Researcher: Which surface of the target, ribonuclease H from Planctomycetota, does this antibody Fv cover?

Modeller: Mainly a proline-rich loop and a neighbouring polar loop that leads into a helix, with a lysine-bearing stretch to one side. All structures and binding outcomes here are computational estimates, and none has been measured.

Researcher: The target sequence is: MPKPDFKLFTDGGASPNPGPGGWAFILASADGQMSEHFGGEPDSTNNRMEMTAVIRGFEAALAASEGGKPALELIADSKYVLQGLQDWMPGWKKRGWMKAGKPAKPVLNVDLWKQLDVLSQQLDLTFTWVRGHTGHLGNERCDELVKDGIRSVGGTVASER

The starting antibody is: VH: QVQLVESGPEMRKPGESLKISCKTSGYTSTNFWIAWVRQLPGKGLQWMGIIYPAQGWTRYHPSVQGHVTMSTDSSLTTAYLQWSSLKASDTGIYYCARIEVDEEDEQKIDSWGQGTLVTVSS VL: DIQLTQSPDSLAVSLGERATINCKSSQSLLYGGYIYQSLAWYQHKSGQPPKLLFFWATFRASGVSDRFSGSGSGTDFTLTIDNLQAEDVALYYCQHKRGTSFNFGQGTKLEIK

Predicted structure:
């Protein structure tokens, strides 16, 4: 299996959900460089923060790349984001961002999905799902940064970790 | 089945304190919000604020910020709306509403309390 | 916050006729940054809790008569009641949810002419 140019660890959440949100990513390049980033939004959702972390991480990877279509492994604990990128978006785009069904319901977070669509086309993506809070070091570090993001916008989260 | 049962009608004089309640039942999850919505005489419905019982997190509408307090009991099944000093202009009907959020973060009011009439007069 | 403005503030309509209530939002409620898309219509009768009529502007709630219809998108939304019945006398509200904000329009009083 070819080694990726980047590994991207992401996490996001709101506490409560909806409410003050935080996002974080860790970008690791193949040459061993690593960077950590986080931010917050005062009135958001778990899924919007998970998506924001991925968007900002993809942007950072593209900015750090030497051009072409860099190989990136996305490592996240959000099934919503991973299934959206892998499975759901083709159907949504075909239906003008409406879900299948009777009645057809609008896709939530379309603004962020459109950004992910544009960014994902510039990357050679592989996806790794990790179970949150199980000792995965990259995920656990992102979780700490997410809590900092939430606190920065007036949220309250436990500080025991 | 989820039910919201509010405390009974209240009569008070201006300056008095009052605490009304909204008891939830039929759920074991603590992942929900309680909103308070009032209707003053001759006025429309106005949301007053929201509380997330599991964390005690609150957000108030500016028109009631500092005038009312939202809280929950230790079991997280009862939400409270409290005045330390009532005004005659607080006369109205007070509803609680339960908000559930799904896996796609869509918010839905899934039940309403029956309303609590609060009358504040000399 | 997104503000909702209803028109008219009140209307009187003869039995069997059509009532039309409009709601205008201060910002677009279609997809995008405020995509919570939760434009709802409520009927409120004195002594009862509010009753949901429509969500996502056009989706009828369970148990709501076919005489009611919801339409519109973006900033302009309409509730229509065909073949008006005496039981339809009530206050009607549009409502929007965004994050932790739950805003009602000012309400429209519907009466029988």
């Amino acid at each position: 299996m070819p080694k990726p140019d980047f590994k991207l660890f992401t996490d996001g959440g709101a506490s409560p959900n909806p409410g003050p949100g935080g996002w974080a990513f860790i970008l690791a390049s193949a040459d061993g460089q690593m960077s950590e980033h986080f931010g917050g939004e005062p009135d958001s959702t778990n899924n919007r923060m998970e998506m924001t972390a991925v968007i900002r991480g993809f942007e950072a990877a593209l900015a750090a790349s030497e051009g072409g279509k860099p190989a990136l492994e996305l490592i996240a604990d959000s099934k919503y984001v991973l299934q959206g990128l892998q499975d759901w978006m083709p159907g949504w785009k075909k239906r003008g961002w409406m879900k299948a069904g009777k009645p057809a319901k609008p896709v939530l977070n379309v603004d962020l999905w459109k950004q992910l669509d544009v960014l994902s086309q510039q990357l050679d993506l592989t996806f790794t799902w990790v179970r949150g809070h199980t000792g995965h070091l990259g995920n656990e570090r992102c979780d700490e940064l997410v809590k900092d993001g939430i606190r920065s916008v007036g949220g309250t989260v436990a500080s025991e970790r | 089945q989820v039910q919201l049962v509010e405390s009974g009608p209240e009569m008070r004089k201006p300056g008095e304190s009052l605490k009304i309640s909204c008891k939830t039942s039929g759920y074991t999850s603590t992942n929900f919000w309680i909103a308070w919505v009032r209707q003053l005489p001759g006025k429309g419905l106005q949301w007053m604020g929201i509380i997330y019982p599991a964390q005690g997190w609150t957000r108030y509408h500016p028109s009631v910020q500092g005038h009312v307090t939202m809280s929950t009991d230790s079991s997280l099944t009862t939400a409270y709306l409290q005045w330390s000093s009532l005004k005659a202009s607080d006369t109205g009907i007070y509803y609680c509403a339960r908000i559930e959020v799904d896996e796609e973060d869509e918010q839905k009011i899934d039940s309403w309390g029956q309303g609590t009439l609060v009358t504040v007069s000399s | 916050d997104i503000q909702l403005t209803q028109s008219p503030d009140s209307l009187a309509v003869s039995l069997g006729e059509r009532a039309t209530i409009n709601c205008k939002s201060s910002q677009s409620l279609l997809y995008g940054g405020y995509i919570y898309q939760s434009l709802a219509w409520y009927q409120h009768k004195s002594g009862q809790p509010p009753k949901l009529l429509f969500f996502w502007a056009t989706f009828r709630a369970s148990g709501v008569s076919d005489r009611f219809s919801g339409s519109g998108s973006g900033t302009d939304f309409t509730l229509t009641i065909d073949n008006l019945q005496a039981e339809d006398v009530a206050l009607y509200y549009c409502q929007h949810k965004r994050g932790t904000s739950f805003n009602f329009g000012q309400g429209t009083k519907l009466e029988i002419k």

Numbering runs sequentially along each chain. HC and LC mark the antibody's heavy and light chains, and unmarked residues are the target's. What happens with HC W33L, LC W56E and LC T100D?

Modeller: Computed binding goes down. Originally, HC W33 in CDR-H1 rests against P16 and P18, LC W56 in CDR-L2 lies along K105 and P106, and LC T100 in CDR-L3 hydrogen-bonds to D43. The mutant has no reliable pose, so its contacts are unknown. Losing aromatic surface and putting an acid beside D43 are both plausible costs. The starting antibody remains the working design.

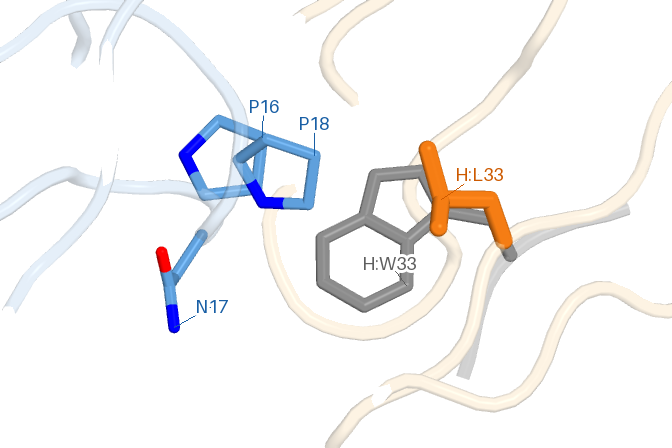
HC W33L is overlaid on the earlier pose near P16, N17 and P18, with the old side chain gray, the new one orange and target residues blue. Throughout, dashed lines are the polar contacts of just the one model drawn; the description keeps to bonds found in a majority of the models.

Researcher: What about HC W33Y with HC D105E?

Modeller: The modelled interface improves greatly. Tyrosine keeps the contacts with P16 and P18 and adds hydrogen bonds to the backbone of N17 and P18. In CDR-H3, glutamate preserves aspartate's bonds to N17, T45 and N47, and its longer side chain also reaches the N46 backbone. An acid suits the start of a helix, where backbone NH groups lack partners. Either replacement could drive the gain, and both enter the working design.

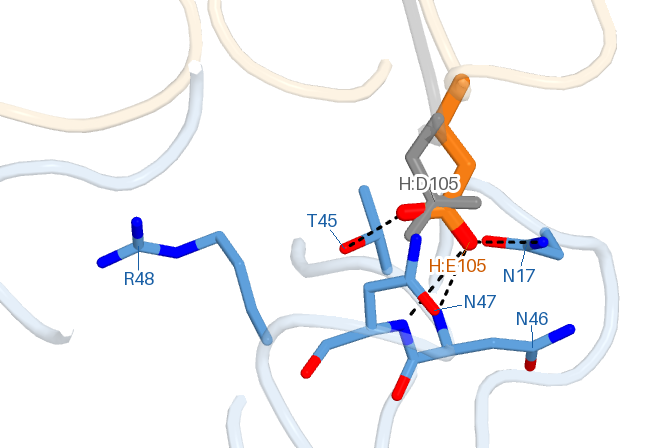
HC D105E is shown with N17, T45, N46, N47 and R48.

Researcher: How do LC R98Y, LC G99N and LC S101R fare together?

Modeller: Computed binding goes up. These CDR-L3 positions previously only grazed the target. Now LC Y98 hydrogen-bonds to R48, while LC N99 sits against P18, D43 and S44 and bonds to the D43 backbone. LC R101 forms a salt bridge with D43 as HC R59 loses its own. Surrounding that acid more fully probably helps, though the credit is shared. All three are kept.

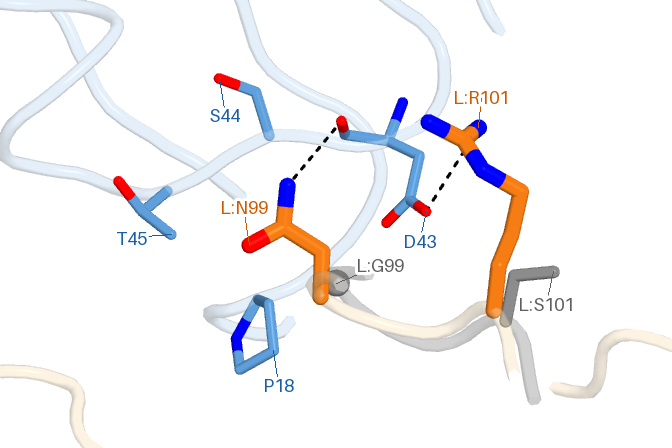
LC G99N and LC S101R appear with P18, D43, S44 and T45.

Researcher: And LC Q37N?

Modeller: It is predicted to be harmless, with no real gain. Neither amide makes lasting contact with the target from this CDR-L1 position, which may be why shortening it matters little. The working design keeps glutamine.

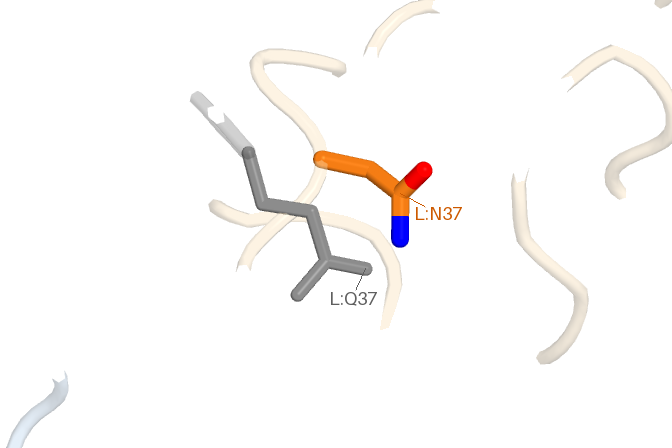
LC Q37N is shown with no target residue close enough to draw.

Researcher: What does HC Q107M do?

Modeller: This replacement is predicted to be helpful. Both side chains touch P18 from CDR-H3, but methionine's nonpolar end is probably a better match for a proline ring than an amide is. Elsewhere, HC R59 settles against D43, while LC W56 loses P106 and LC N99 loses P18. Methionine joins the working design.

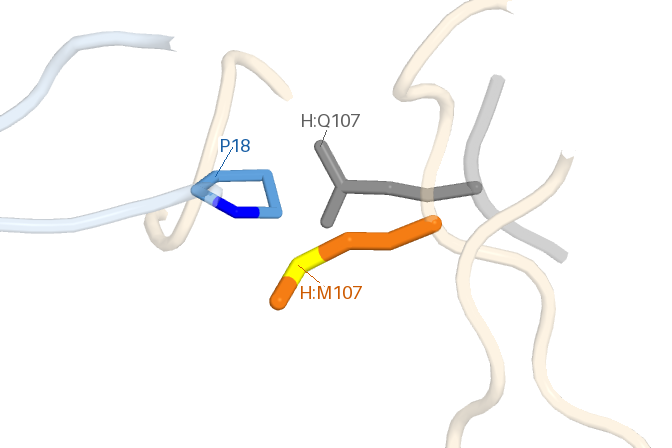
HC Q107M is shown beside P18.

Researcher: Suppose we combine HC W57N, HC R59S and HC E104M.

Modeller: The modelled interface deteriorates sharply. In CDR-H2, HC W57 spans P16, G19 and P20, whereas asparagine reaches only P16. Serine loses arginine's contact with D43 and its hydrogen bond to the P42 backbone. In CDR-H3, methionine touches L108 but gives up glutamate's salt bridge to K99. Any of these losses could matter, and the mutant is dropped.

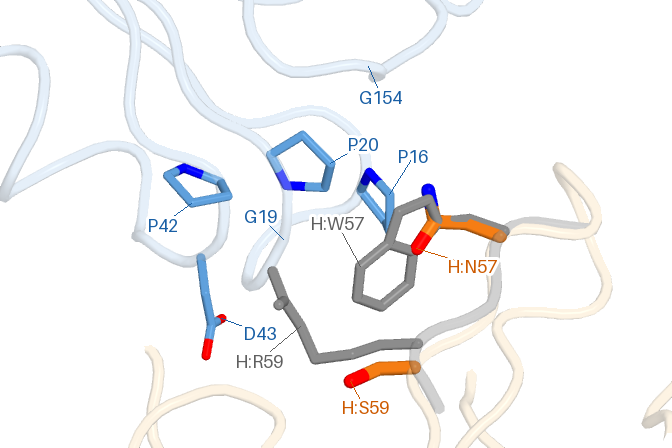
HC W57N and HC R59S appear with P16, G19, P20, P42, D43 and G154.

Researcher: What comes of HC Y52I, HC E106L and LC Y31K?

Modeller: Computed binding goes down, so none is kept. Isoleucine still meets P16 from CDR-H2, leucine still meets L108 from CDR-H3, and LC position 31 in CDR-L1 has no stable contact before or after. The contacts don't explain the decline.

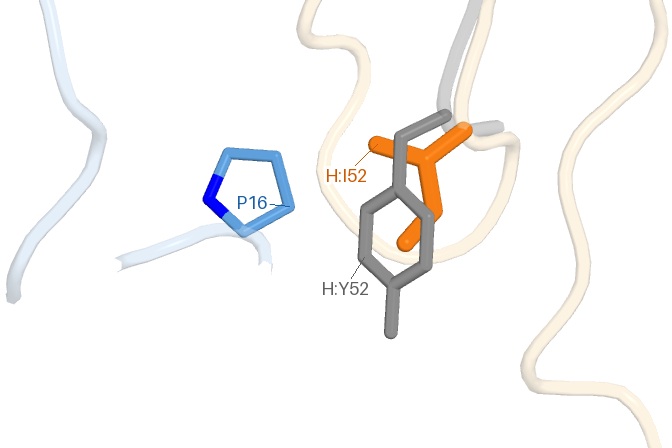
HC Y52I is shown next to P16.

Researcher: How about HC V101I, LC Y98W and LC T100R?

Modeller: They are predicted to be very harmful together, and no trustworthy pose emerges. In the working design, HC V101 in CDR-H3 touches P18, LC Y98 by now only skims D43 and R48, and LC T100 nestles against P18 and D43, hydrogen-bonding to the latter. Each replacement adds bulk, so crowding is a possible cause. The working design stands.

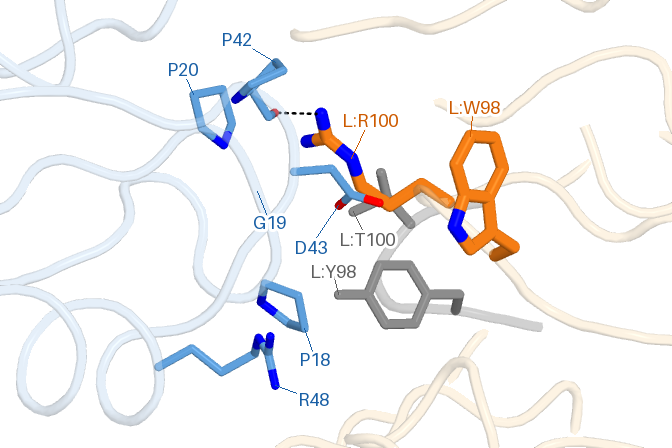
LC T100R and LC Y98W appear with P18, G19, P20, P42, D43 and R48.

Researcher: What is the result of HC R59K, HC E105N and HC M107R?

Modeller: Computed binding drops steeply. The shorter, neutral asparagine retains N17 and T45 as neighbours but loses the hydrogen bonds to T45, N46 and N47. Arginine still touches P18, though it brings a charge to a nonpolar ring. Lysine loses the P42 bond and only brushes D43. Losing the acid at the helix start is a likely contributor, and nothing is carried forward.

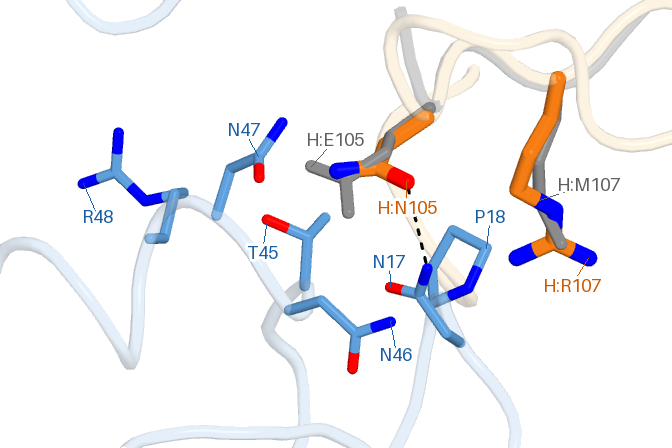
HC E105N and HC M107R appear with N17, P18, T45, N46, N47 and R48.

Researcher: And HC W57I with LC N99F?

Modeller: The modelled interface deteriorates. Isoleucine holds P16 but loses G19 and P20. Phenylalanine extends from D43 and S44 to T45 and R48, yet cannot make asparagine's hydrogen bond to the D43 backbone. Its wider reach apparently fails to offset the pair's losses, so both are discarded.

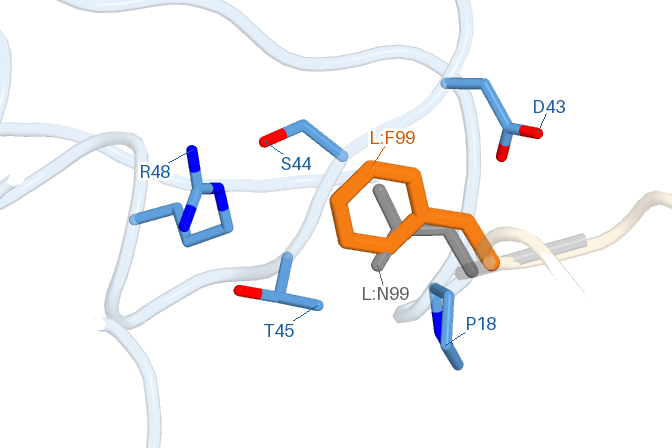
LC N99F is shown with P18, D43, S44, T45 and R48.

Researcher: What happens when HC R59K is paired with LC Y31V?

Modeller: Computed binding is essentially unchanged, and the working design stays. Lysine again gives up the P42 bond and most contact with D43, while valine, like tyrosine, has no persistent target partner. These positions seem tolerant. That suggests the steep drop in the earlier HC R59K mutant came mainly from HC E105N, HC M107R or both.

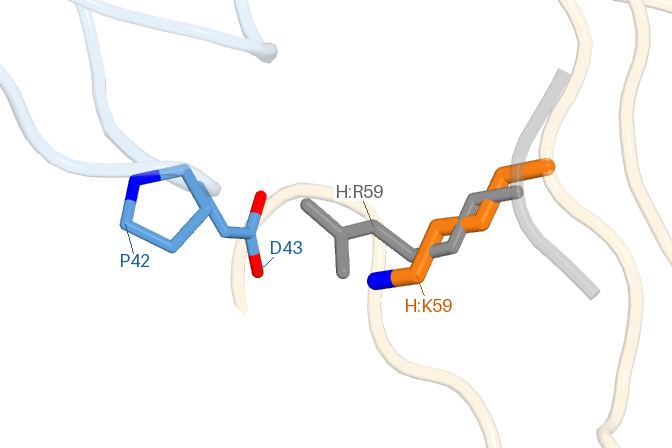
HC R59K is shown with P42 and D43.

Researcher: How does the antibody respond to HC Y33I and HC E105D?

Modeller: That pair is predicted to be harmful. Isoleucine loses tyrosine's stable contact with the proline-rich loop, backbone bonds included. Aspartate retains N17, T45 and N47 but falls short of the N46 backbone. HC Y52 and HC W57 gain backbone bonds to P18 and G154 respectively, apparently without compensating. Neither replacement is adopted.

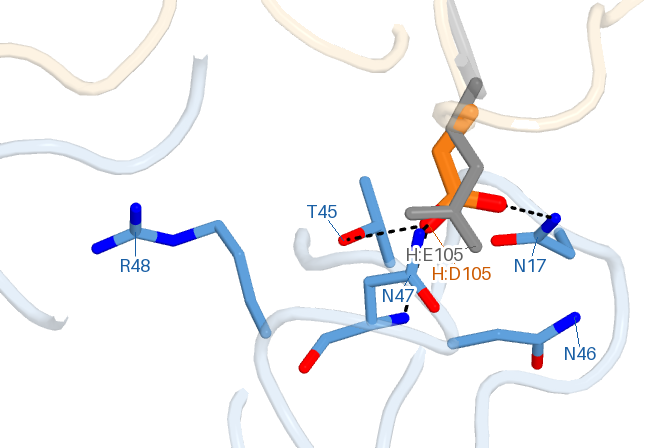
HC E105D is shown with N17, T45, N46, N47 and R48.

Researcher: What about HC W57I, HC V101I and HC M107F?

Modeller: Computed binding goes down a long way. HC I57 again misses G19 and P20. HC I101 and HC F107 both still touch P18, and phenylalanine adds T45, but HC Y33 loses P16 and its backbone hydrogen bonds. Extra bulk around P18 may displace that tyrosine. The mutant is set aside.

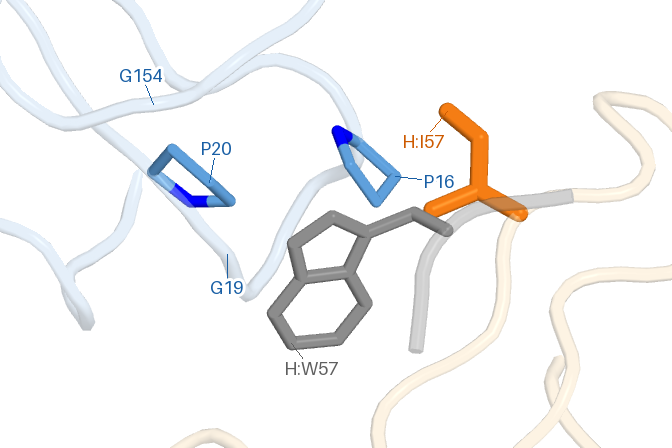
HC W57I is shown with P16, G19, P20 and G154.

Researcher: And HC Y33F with HC E106R?

Modeller: The modelled interface deteriorates, leaving the working design as it is. Phenylalanine lies against P16, N17 and P18, but without a hydroxyl it loses the backbone hydrogen bonds. Arginine keeps the L108 contact while reversing the charge near a lysine-bearing stretch. Either could account for the decline.

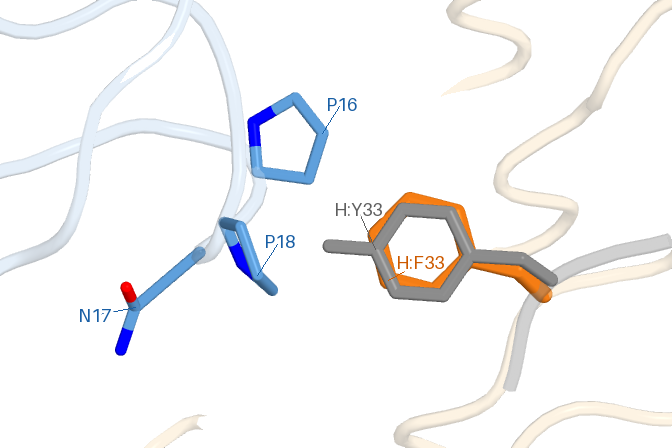
HC Y33F is shown with P16, N17 and P18.

Researcher: Which design comes out best overall?

Modeller: The one carrying HC W33Y, HC D105E, HC Q107M, LC R98Y, LC G99N and LC S101R. Its modelled interface is confidently placed, and its predicted binding is far better than the starting antibody's.

Its sequence is: VH: QVQLVESGPEMRKPGESLKISCKTSGYTSTNFYIAWVRQLPGKGLQWMGIIYPAQGWTRYHPSVQGHVTMSTDSSLTTAYLQWSSLKASDTGIYYCARIEVDEEEEMKIDSWGQGTLVTVSS VL: DIQLTQSPDSLAVSLGERATINCKSSQSLLYGGYIYQSLAWYQHKSGQPPKLLFFWATFRASGVSDRFSGSGSGTDFTLTIDNLQAEDVALYYCQHKYNTRFNFGQGTKLEIK

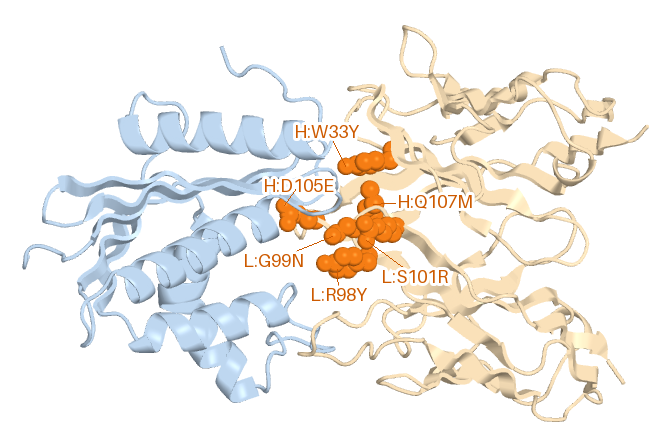
The whole final complex shows the target in pale blue, the binder in pale orange and the side chains that differ from the start as orange spheres.

Researcher: So what does this target want from a binder?

Modeller: The predictions favor covering the loop from P16 to P20 with rings and nonpolar side chains. HC Y33 supplies a ring and a backbone-binding hydroxyl, HC W57 provides breadth, and HC V101 and the flexible HC M107 meet P18. At the helix start, they favor a long acid, HC E105, reaching N17, T45, N46 and N47. Around D43, they favor the hydrogen-bonding LC N99 and LC T100 alongside the positive LC R101. HC R59, LC Y31 and LC Q37 look more forgiving.

They argue against aliphatic residues at HC 33, smaller ones at HC 57, removing the acid at HC 105, and adding bulk around P18 or at LC 100. Most of these preferences come from combined replacements, so they are inferences. Only HC Q107M shows a predicted gain on its own.